Client: What is the starting design, and how does it sit on its target?

The target is a cupin domain-containing protein from Actinomycetes: MVMSTNAVETLRYTKIETTADGGSAFVDGRIELSVREVATGVIPQAVGELASGGALFVRSGEFDSAPHTAPARQWVVMLRGSVEVTVTSGEKRVFAPGDLLLAADVDGLGHRTATLGDPPFEALYIAAPEEASAPAVPE

The binder is an 82-residue minibinder: QRLSRRERLRDFILRQVRFLARQAGRPDDDRFYRLFLERGLNYFLDSFLEGDYSEEQIARYLERFFDRYFGRRSGDDRAAEI

In silico complex, binder last:
Amino acid sequence: MVMSTNAVETLRYTKIETTADGGSAFVDGRIELSVREVATGVIPQAVGELASGGALFVRSGEFDSAPHTAPARQWVVMLRGSVEVTVTSGEKRVFAPGDLLLAADVDGLGHRTATLGDPPFEALYIAAPEEASAPAVPE
Amino acid sequence: QRLSRRERLRDFILRQVRFLARQAGRPDDDRFYRLFLERGLNYFLDSFLEGDYSEEQIARYLERFFDRYFGRRSGDDRAAEI
């Protein structure tokens, strides 16, 4: 008999947000995954939902951007190559293929992004409109 | 006294931002302008020095950056930037 519901799988992501003073900062986020049968006869899988809109695929060469705000609130999924993001405190984080980022600093001083290593650099940018709160944790 | 490269670029950035604020009709106590002076100036300066930007490149970046803040931002455009 299983009495515990505390074993929760999560999808981790990094959020870039505008701080109250107008700077930018990293915030660690999590999306809970629910184990469910996604189709009849398929072994249950851990499933999470991302509130999202359309997506844009981008391939680029090397770049080192000046400080900029996110053009819109969006998920960024790194597919190839790595980038280093710097926020206003000077803190840096590296995002490599498979990493999930939520760029949400649409105002304020913004952040800086620079490529690391050899091209090409590839990512999906998926619209993430600001709407309902994150899904409630199942009781 | 002779100014260092950093001090010359700092002065350049200040002149450019002051020009942009005045062009947009912003008062000296504009909240974002003051945020830039208090917190953003060294952050932007460090970024430009690390990236080895020319003054022309810096002026263009500052114009685009402050236009998004001082001007109306297009809600229909999606840009491929992190």

Consultant: The structures and outcomes here are all computed, not measured. The binder's second helix lies across the target's Pro67, Thr88, Leu109 and Arg112, with salt bridges from binder Arg39 to target Asp21 and from binder Glu50 to target Arg112. The third helix meets the target loop from Ala66 to Ala70. The tail ends in Ile82, which rests against the target's Val76, Thr113 and Tyr125.

Client: Is A80F in the binder likely to hurt the interaction?

Consultant: No, it is predicted to stay about the same. Ala80, in the tail, only grazes target Val58 and Tyr125, and the larger ring finds no lasting contact. The starting sequence remains the working design.

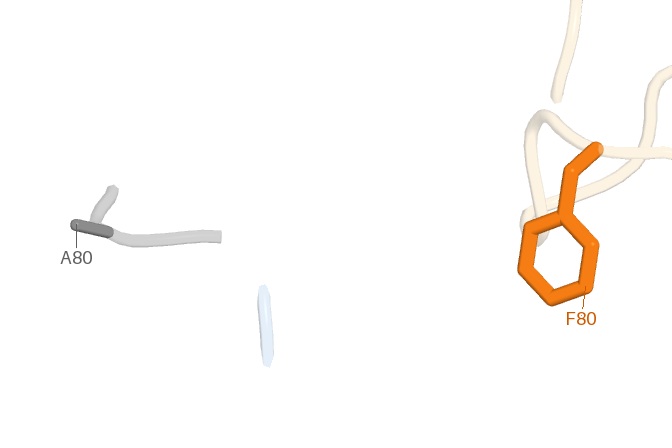
A80F, with the old binder overlaid on the new pose, the old side chain gray and the new one orange; target residues, blue in close-ups, are too distant to appear. In every panel, a dashed line is a polar contact in that particular model; only those that persist from model to model count as bonds in the text.

Client: Assume S47W is introduced. Does binding drop?

Consultant: Yes, it is predicted to drop. Ser47, on the second helix, fits against target Pro67 and Arg112. With tryptophan there is no reliable pose, perhaps because the space is too tight for it. Serine stays.

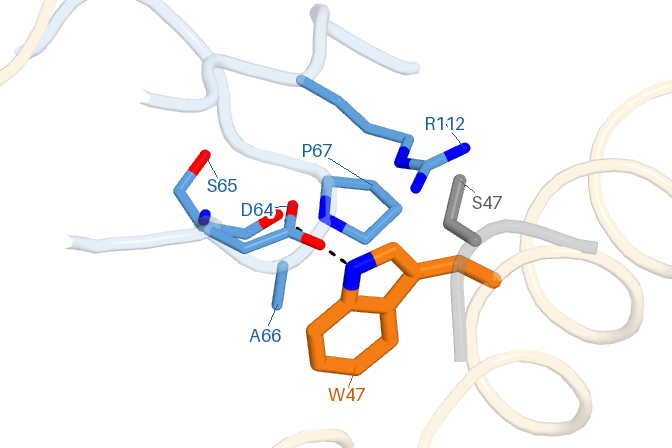
S47W beside target Ala66, Pro67 and Arg112.

Client: Does F44D with F48K give the target a stronger partner?

Consultant: No, a far weaker one is predicted, and its placement is uncertain. These second-helix rings cover target Pro67 and Ala66, respectively. Charges probably suit that nonpolar patch poorly, though the two effects cannot be separated. Both phenylalanines stay.

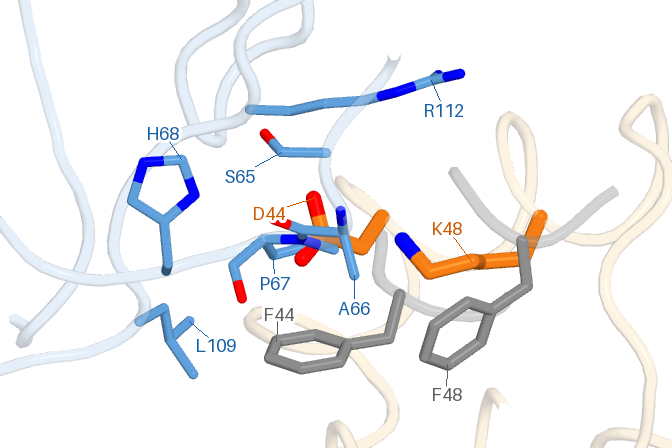
F44D and F48K overlaid on the earlier pose, near target Ala66 and Pro67.

Client: How does F44V alone compare with the working design?

Consultant: It is modelled to bind more weakly, with no dependable pose, and is set aside. Valine is nonpolar but short, so covering target Pro67 may take the reach of a ring as well as its greasiness.

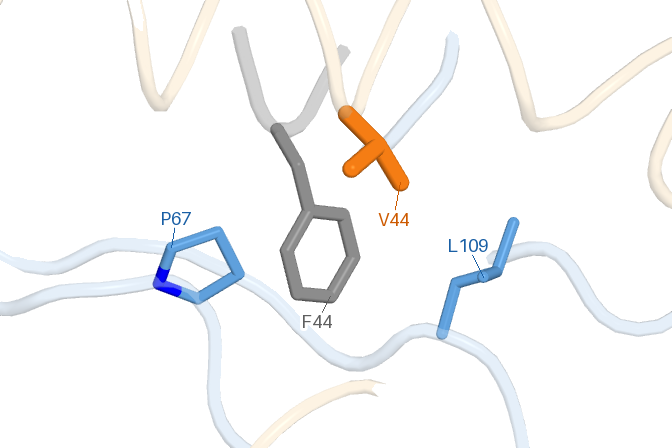
F44V near target Pro67 and Leu109.

Client: Would R39Y be a step backward?

Consultant: Yes, predicted binding worsens. Arg39, on the second helix, pairs with target Asp21 and hydrogen-bonds to Thr88. Tyrosine cannot form that salt bridge, a plausible cause, although the variant's pose is too uncertain to tell. It is not kept.

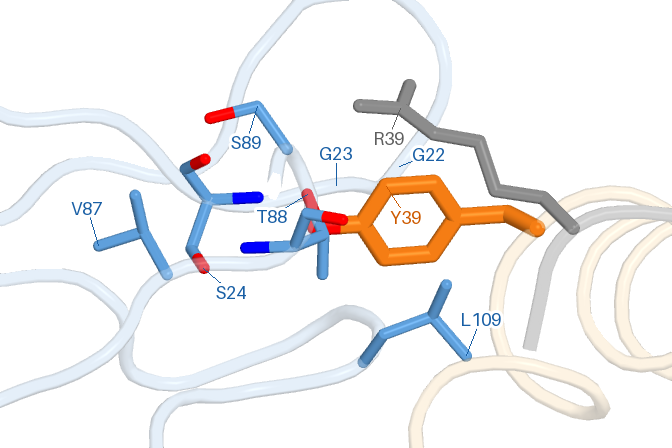
R39Y overlaid on the earlier pose, near target Gly22, Thr88 and Leu109.

Client: Is G40S likely to hurt?

Consultant: Yes, badly: predicted binding falls and no convincing pose emerges. Gly40 only brushes target Leu109, but having no side chain may be what lets the second helix lie so close. Glycine stays.

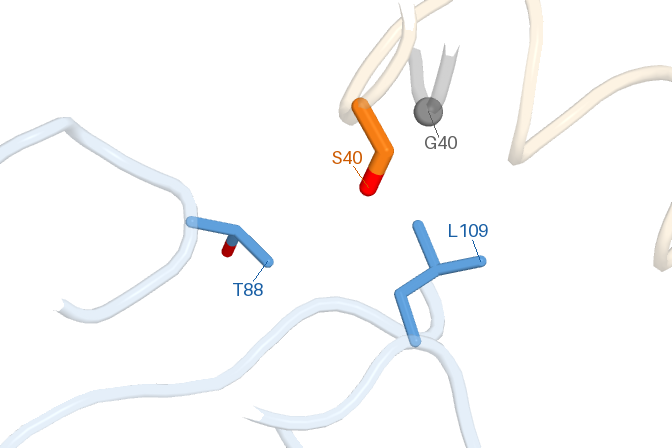
G40S beside target Thr88 and Leu109.

Client: Suppose R39K and A79P go in together. Does binding drop?

Consultant: No, it is predicted to rise. Lys39 keeps the salt bridge to target Asp21, gives up the bond to Thr88, and lies against Asp21 and Leu109. In the tail, Ala79 skims target Pro71, Gln74 and Tyr125, while proline skims only Pro71 and may stiffen the chain. Neither can be credited alone, and both enter the working design.

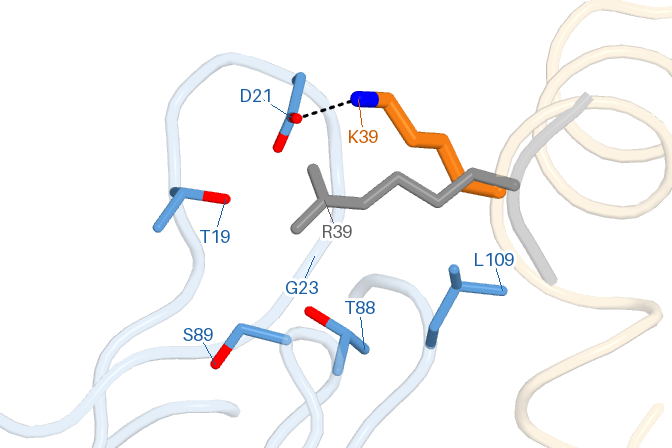
R39K among target Asp21, Thr88 and Leu109.

Client: Does Y43F make a stronger partner?

Consultant: Yes, a stronger one is predicted, and it is carried forward. Tyr43, on the second helix, sits on target Pro67, Val87 and Thr88 and hydrogen-bonds to the backbone of Thr86 and Arg112. Phenylalanine loses those bonds but extends its packing to Thr86, Gly110 and His111. Removing the hydroxyl seemingly lets the ring settle better. Binder Ile82 also gains a backbone bond to target Tyr125.

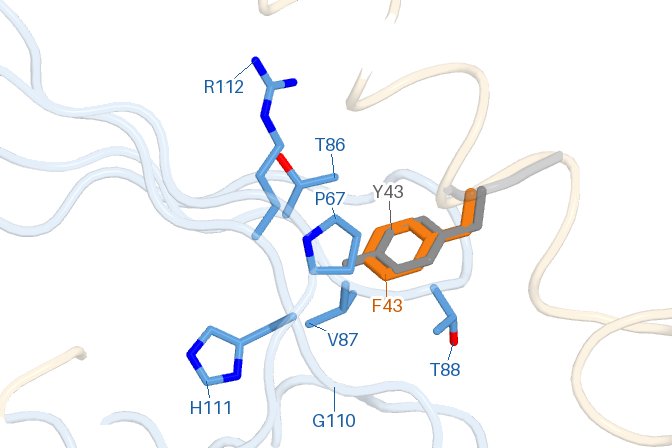
Y43F among target Pro67, Thr86, Val87, Thr88, Gly110 and His111.

Client: How does F43L with F65K compare?

Consultant: It is expected to bind far more weakly, so both are discarded. Leu43 loses the ring's contacts with target Val87, Gly110 and His111. On the third helix, Lys65 still lies on target Leu109, as phenylalanine does, and adds backbone bonds to Gly108 and Leu109. Elsewhere, binder Phe32 leaves target Gly108, and binder Glu50 nears the like-charged target Asp64. Lost aromatic packing may outweigh the new bonds, but either mutation could be responsible.

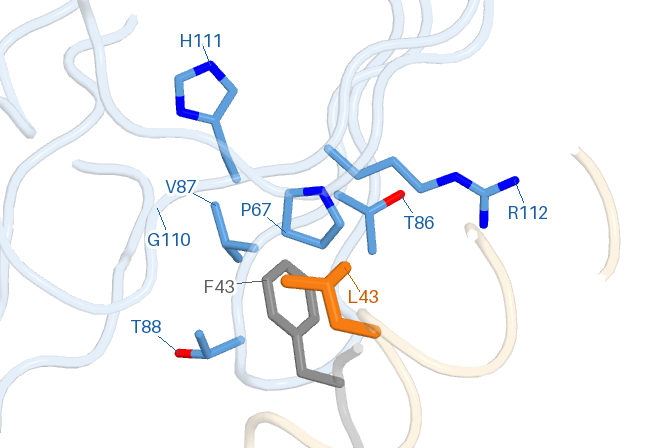
F43L near target Pro67, Thr86, Val87 and Thr88.

Client: Would Y69F with I82F be a step backward?

Consultant: Yes, predicted binding worsens. On the third helix, Phe69 lacks the hydroxyl that bonds Tyr69 to the backbone of target Gly108. Phe82 reaches beyond isoleucine to target Val85, Leu101 and Phe121, but loses backbone bonds to His68 and Tyr125. The extra packing apparently fails to repay the polar losses, though the blame cannot be assigned. Neither is kept.

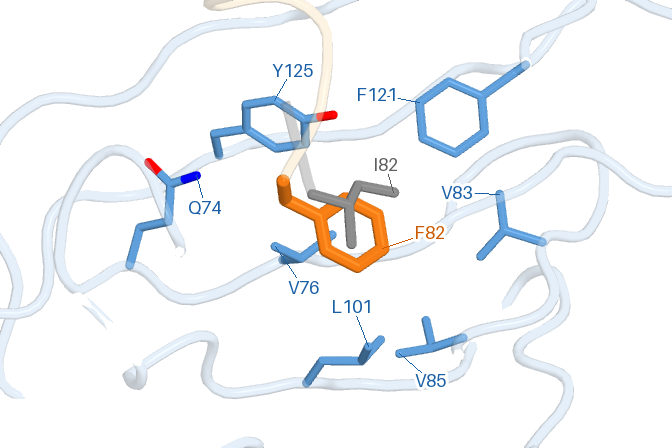
I82F among target Val76, Val83, Leu101, Phe121 and Tyr125.

Client: Is F65H likely to hurt?

Consultant: Yes, it is predicted to, so Phe65 stays. Histidine comes off target Leu109 and only grazes Pro67 and His68, while binder Phe32 again loses target Gly108. Together with the lysine variant, this suggests the position prefers a nonpolar ring.

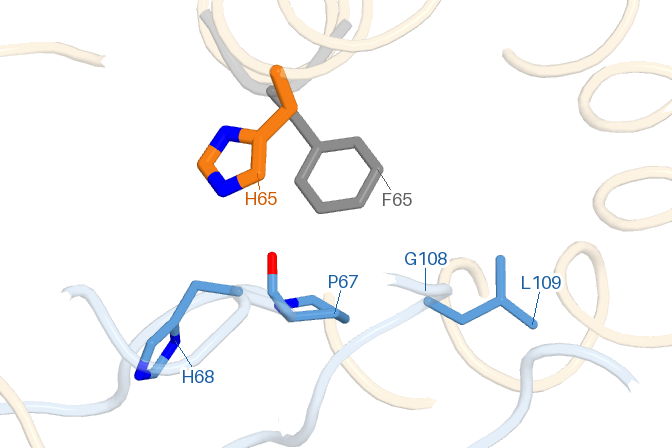
F65H near target Pro67, His68 and Leu109.

Client: Assume L35F and A80G are introduced. Does binding drop?

Consultant: Yes, a drop is predicted, and both are left out. Phe35, on the second helix, keeps leucine's contacts with target Gly22 and Leu109 and also presses on Asp21, whose salt bridge to binder Lys39 disappears. Gly80 loses alanine's faint touch on target Pro71 and Tyr125. The ring may crowd out the lysine, but a floppier tail could also matter.

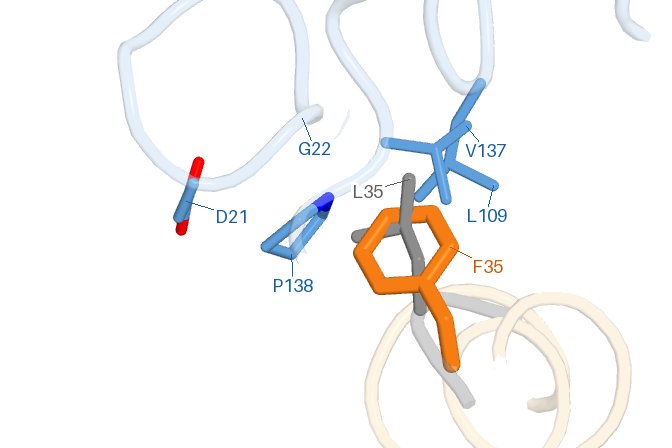
L35F beside target Asp21, Gly22 and Leu109.

Client: Does Y61L with E81I give a stronger partner?

Consultant: Yes, by prediction, and both join the working design. On the third helix, Leu61 keeps target Ala66 but gives up tyrosine's packing on Pro67 and its backbone bonds to both. In the tail, Glu81 lies on target His68 and bonds through its backbone to Gln74, whereas isoleucine only brushes Ser65, His68 and Tyr125. Binder Phe65 and Ala80 gain packing on target His68 and Tyr125, respectively, while binder Phe48 leaves target Ala66. These mixed changes do not clearly explain the gain or show which mutation supplies it.

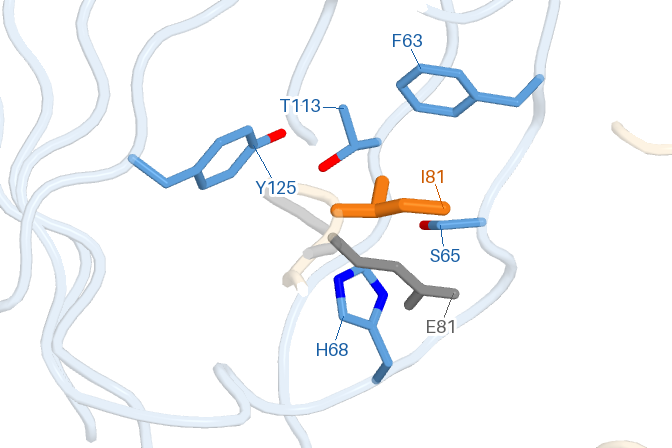
E81I near target Ser65, His68 and Tyr125.

Client: How does K39F compare with the working design?

Consultant: It is modelled to bind far more weakly, so lysine stays. In these poses both side chains only skim target Asp21 and Leu109, so their direct contacts explain little. Still, tyrosine also fares poorly here, which suggests a flexible, positive side chain belongs near Asp21.

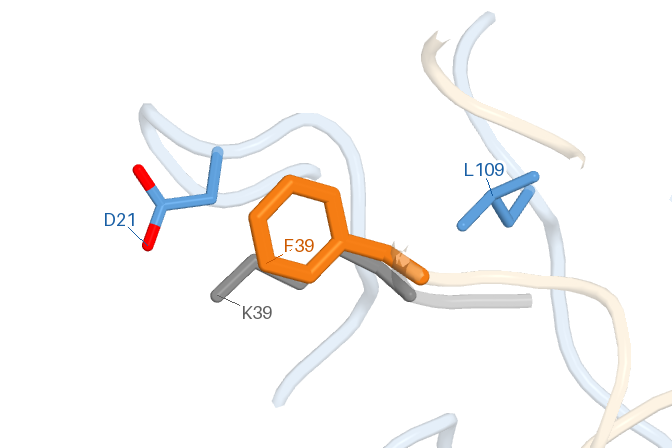
K39F beside target Asp21 and Leu109.

Client: Would F32Y with G40V be a step backward?

Consultant: Yes, a large one by prediction, with no trustworthy pose, and both are rejected. Phe32, on the second helix, rests on target Gly108, and Gly40 lies by Leu109. Since even serine at position 40 does badly, valine is the likelier cause, but the added hydroxyl at 32 is not tested alone.

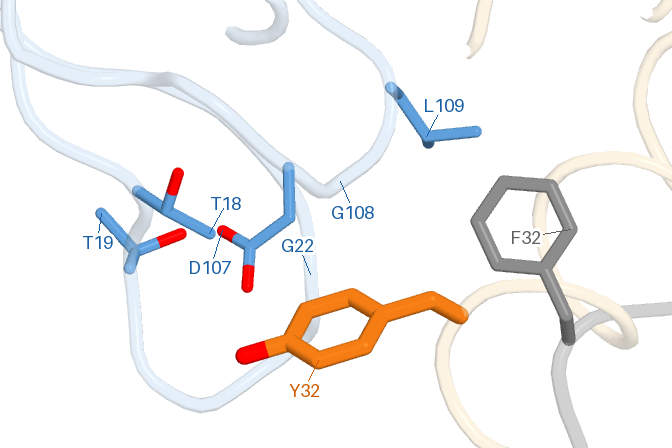
F32Y near target Asp107, Gly108 and Leu109.

Client: Is E50L with P79H likely to hurt?

Consultant: Yes, predicted binding weakens, so neither is adopted. Glu50, on the second helix, forms salt bridges with target Lys92 and Arg112, whereas leucine merely rests on Arg112. His79 trades proline's packing on target Leu56 for a slight touch on Pro71. Losing the charge pairing is a plausible cause, though the tail may contribute.

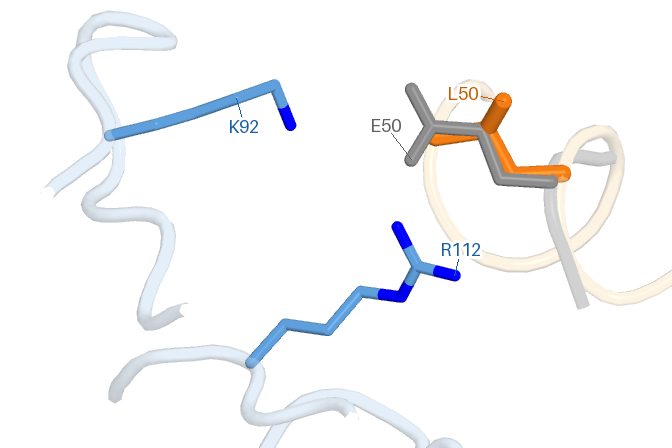
E50L beside target Lys92 and Arg112.

Client: Suppose Y69K is introduced. Does binding drop?

Consultant: No, it is predicted to rise, and lysine enters the working design. It gives up tyrosine's packing on target Asp107 and Gly108, but keeps the bond to Gly108's backbone and adds one to target Thr69, which binder Arg68 releases. Binder Phe32 also gains target Leu109, and binder Tyr53 engages target Asp64. Hydrogen-bond donation may matter more here than a ring, consistent with the variant carrying Phe69.

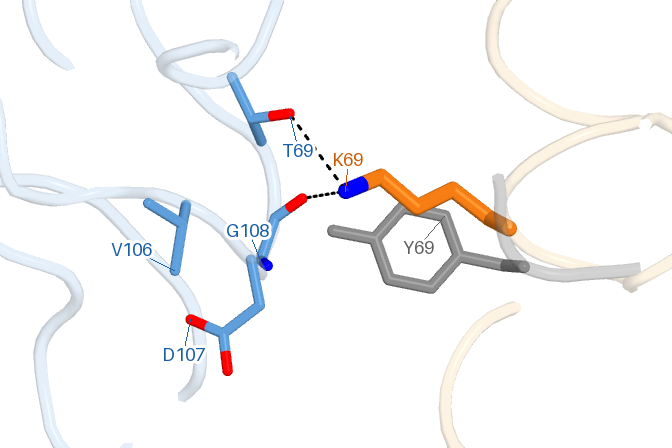
Y69K among target Thr69, Asp107 and Gly108.

Client: Does S54T make a stronger partner?

Consultant: No, a roughly equivalent one is predicted. Neither side chain holds a contact with the target from this loop between helices, so the extra methyl probably has little to act on. Serine stays.

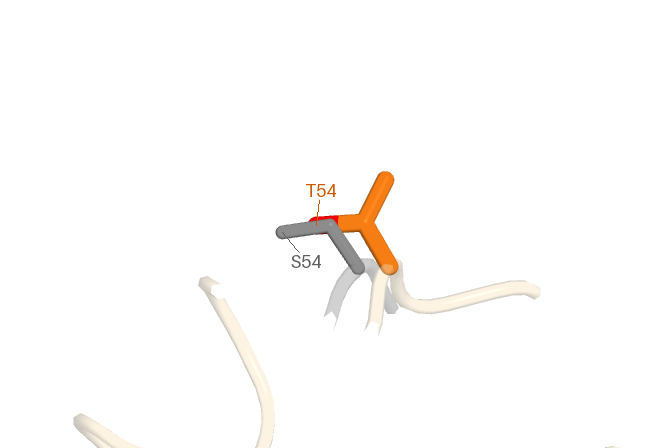
S54T, with no target residue near enough to be drawn.

Client: How does R68K compare?

Consultant: It is expected to bind about as the working design does. Arg68, on the third helix, now has no stable target contact, and lysine keeps the charge while only grazing target Thr69. Arginine stays.

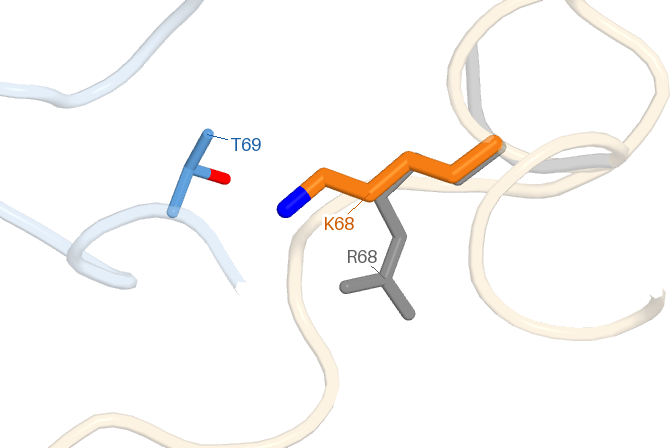
R68K near target Thr69.

Client: Which design comes out best overall?

Consultant: The one carrying R39K, Y43F, Y61L, Y69K, A79P and E81I. It is predicted to bind far better than the start, with a confidently modelled interface.

Its sequence is: QRLSRRERLRDFILRQVRFLARQAGRPDDDRFYRLFLEKGLNFFLDSFLEGDYSEEQIARLLERFFDRKFGRRSGDDRPAII

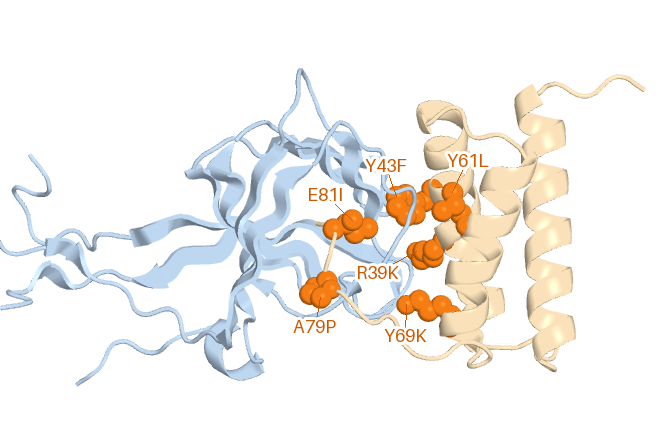
The final complex, with the target pale blue, the binder pale orange and side chains that differ from the start as orange spheres.

Client: What does this target want from a binder?

Consultant: The predictions favor a closely fitting nonpolar core: binder Phe43 against target Pro67, Thr86 to Thr88 and Gly110 to Arg112, Phe44 on Pro67, and Phe65 on His68 and Leu109. Binder Phe32 and Leu35 also cover target Leu109, Leu61 meets Ala66, and Ile82 tucks against Val76, Val83 and Tyr125. Gly40 and Ser47 seem to need to stay small.

Around that core, they favor matched polar groups: binder Lys39 for target Asp21, Glu50 for Lys92 and Arg112, and Lys69 donating hydrogen bonds to Thr69 and Gly108's backbone. Binder positions 54, 68 and 80 tolerate the swaps tried alone.

The predictions argue against rings at 39, bulk at 40 or 47, and smaller or polar replacements for the core phenylalanines. From paired mutations only, they also caution against enlarging 35 or 82 and removing the charge at 50.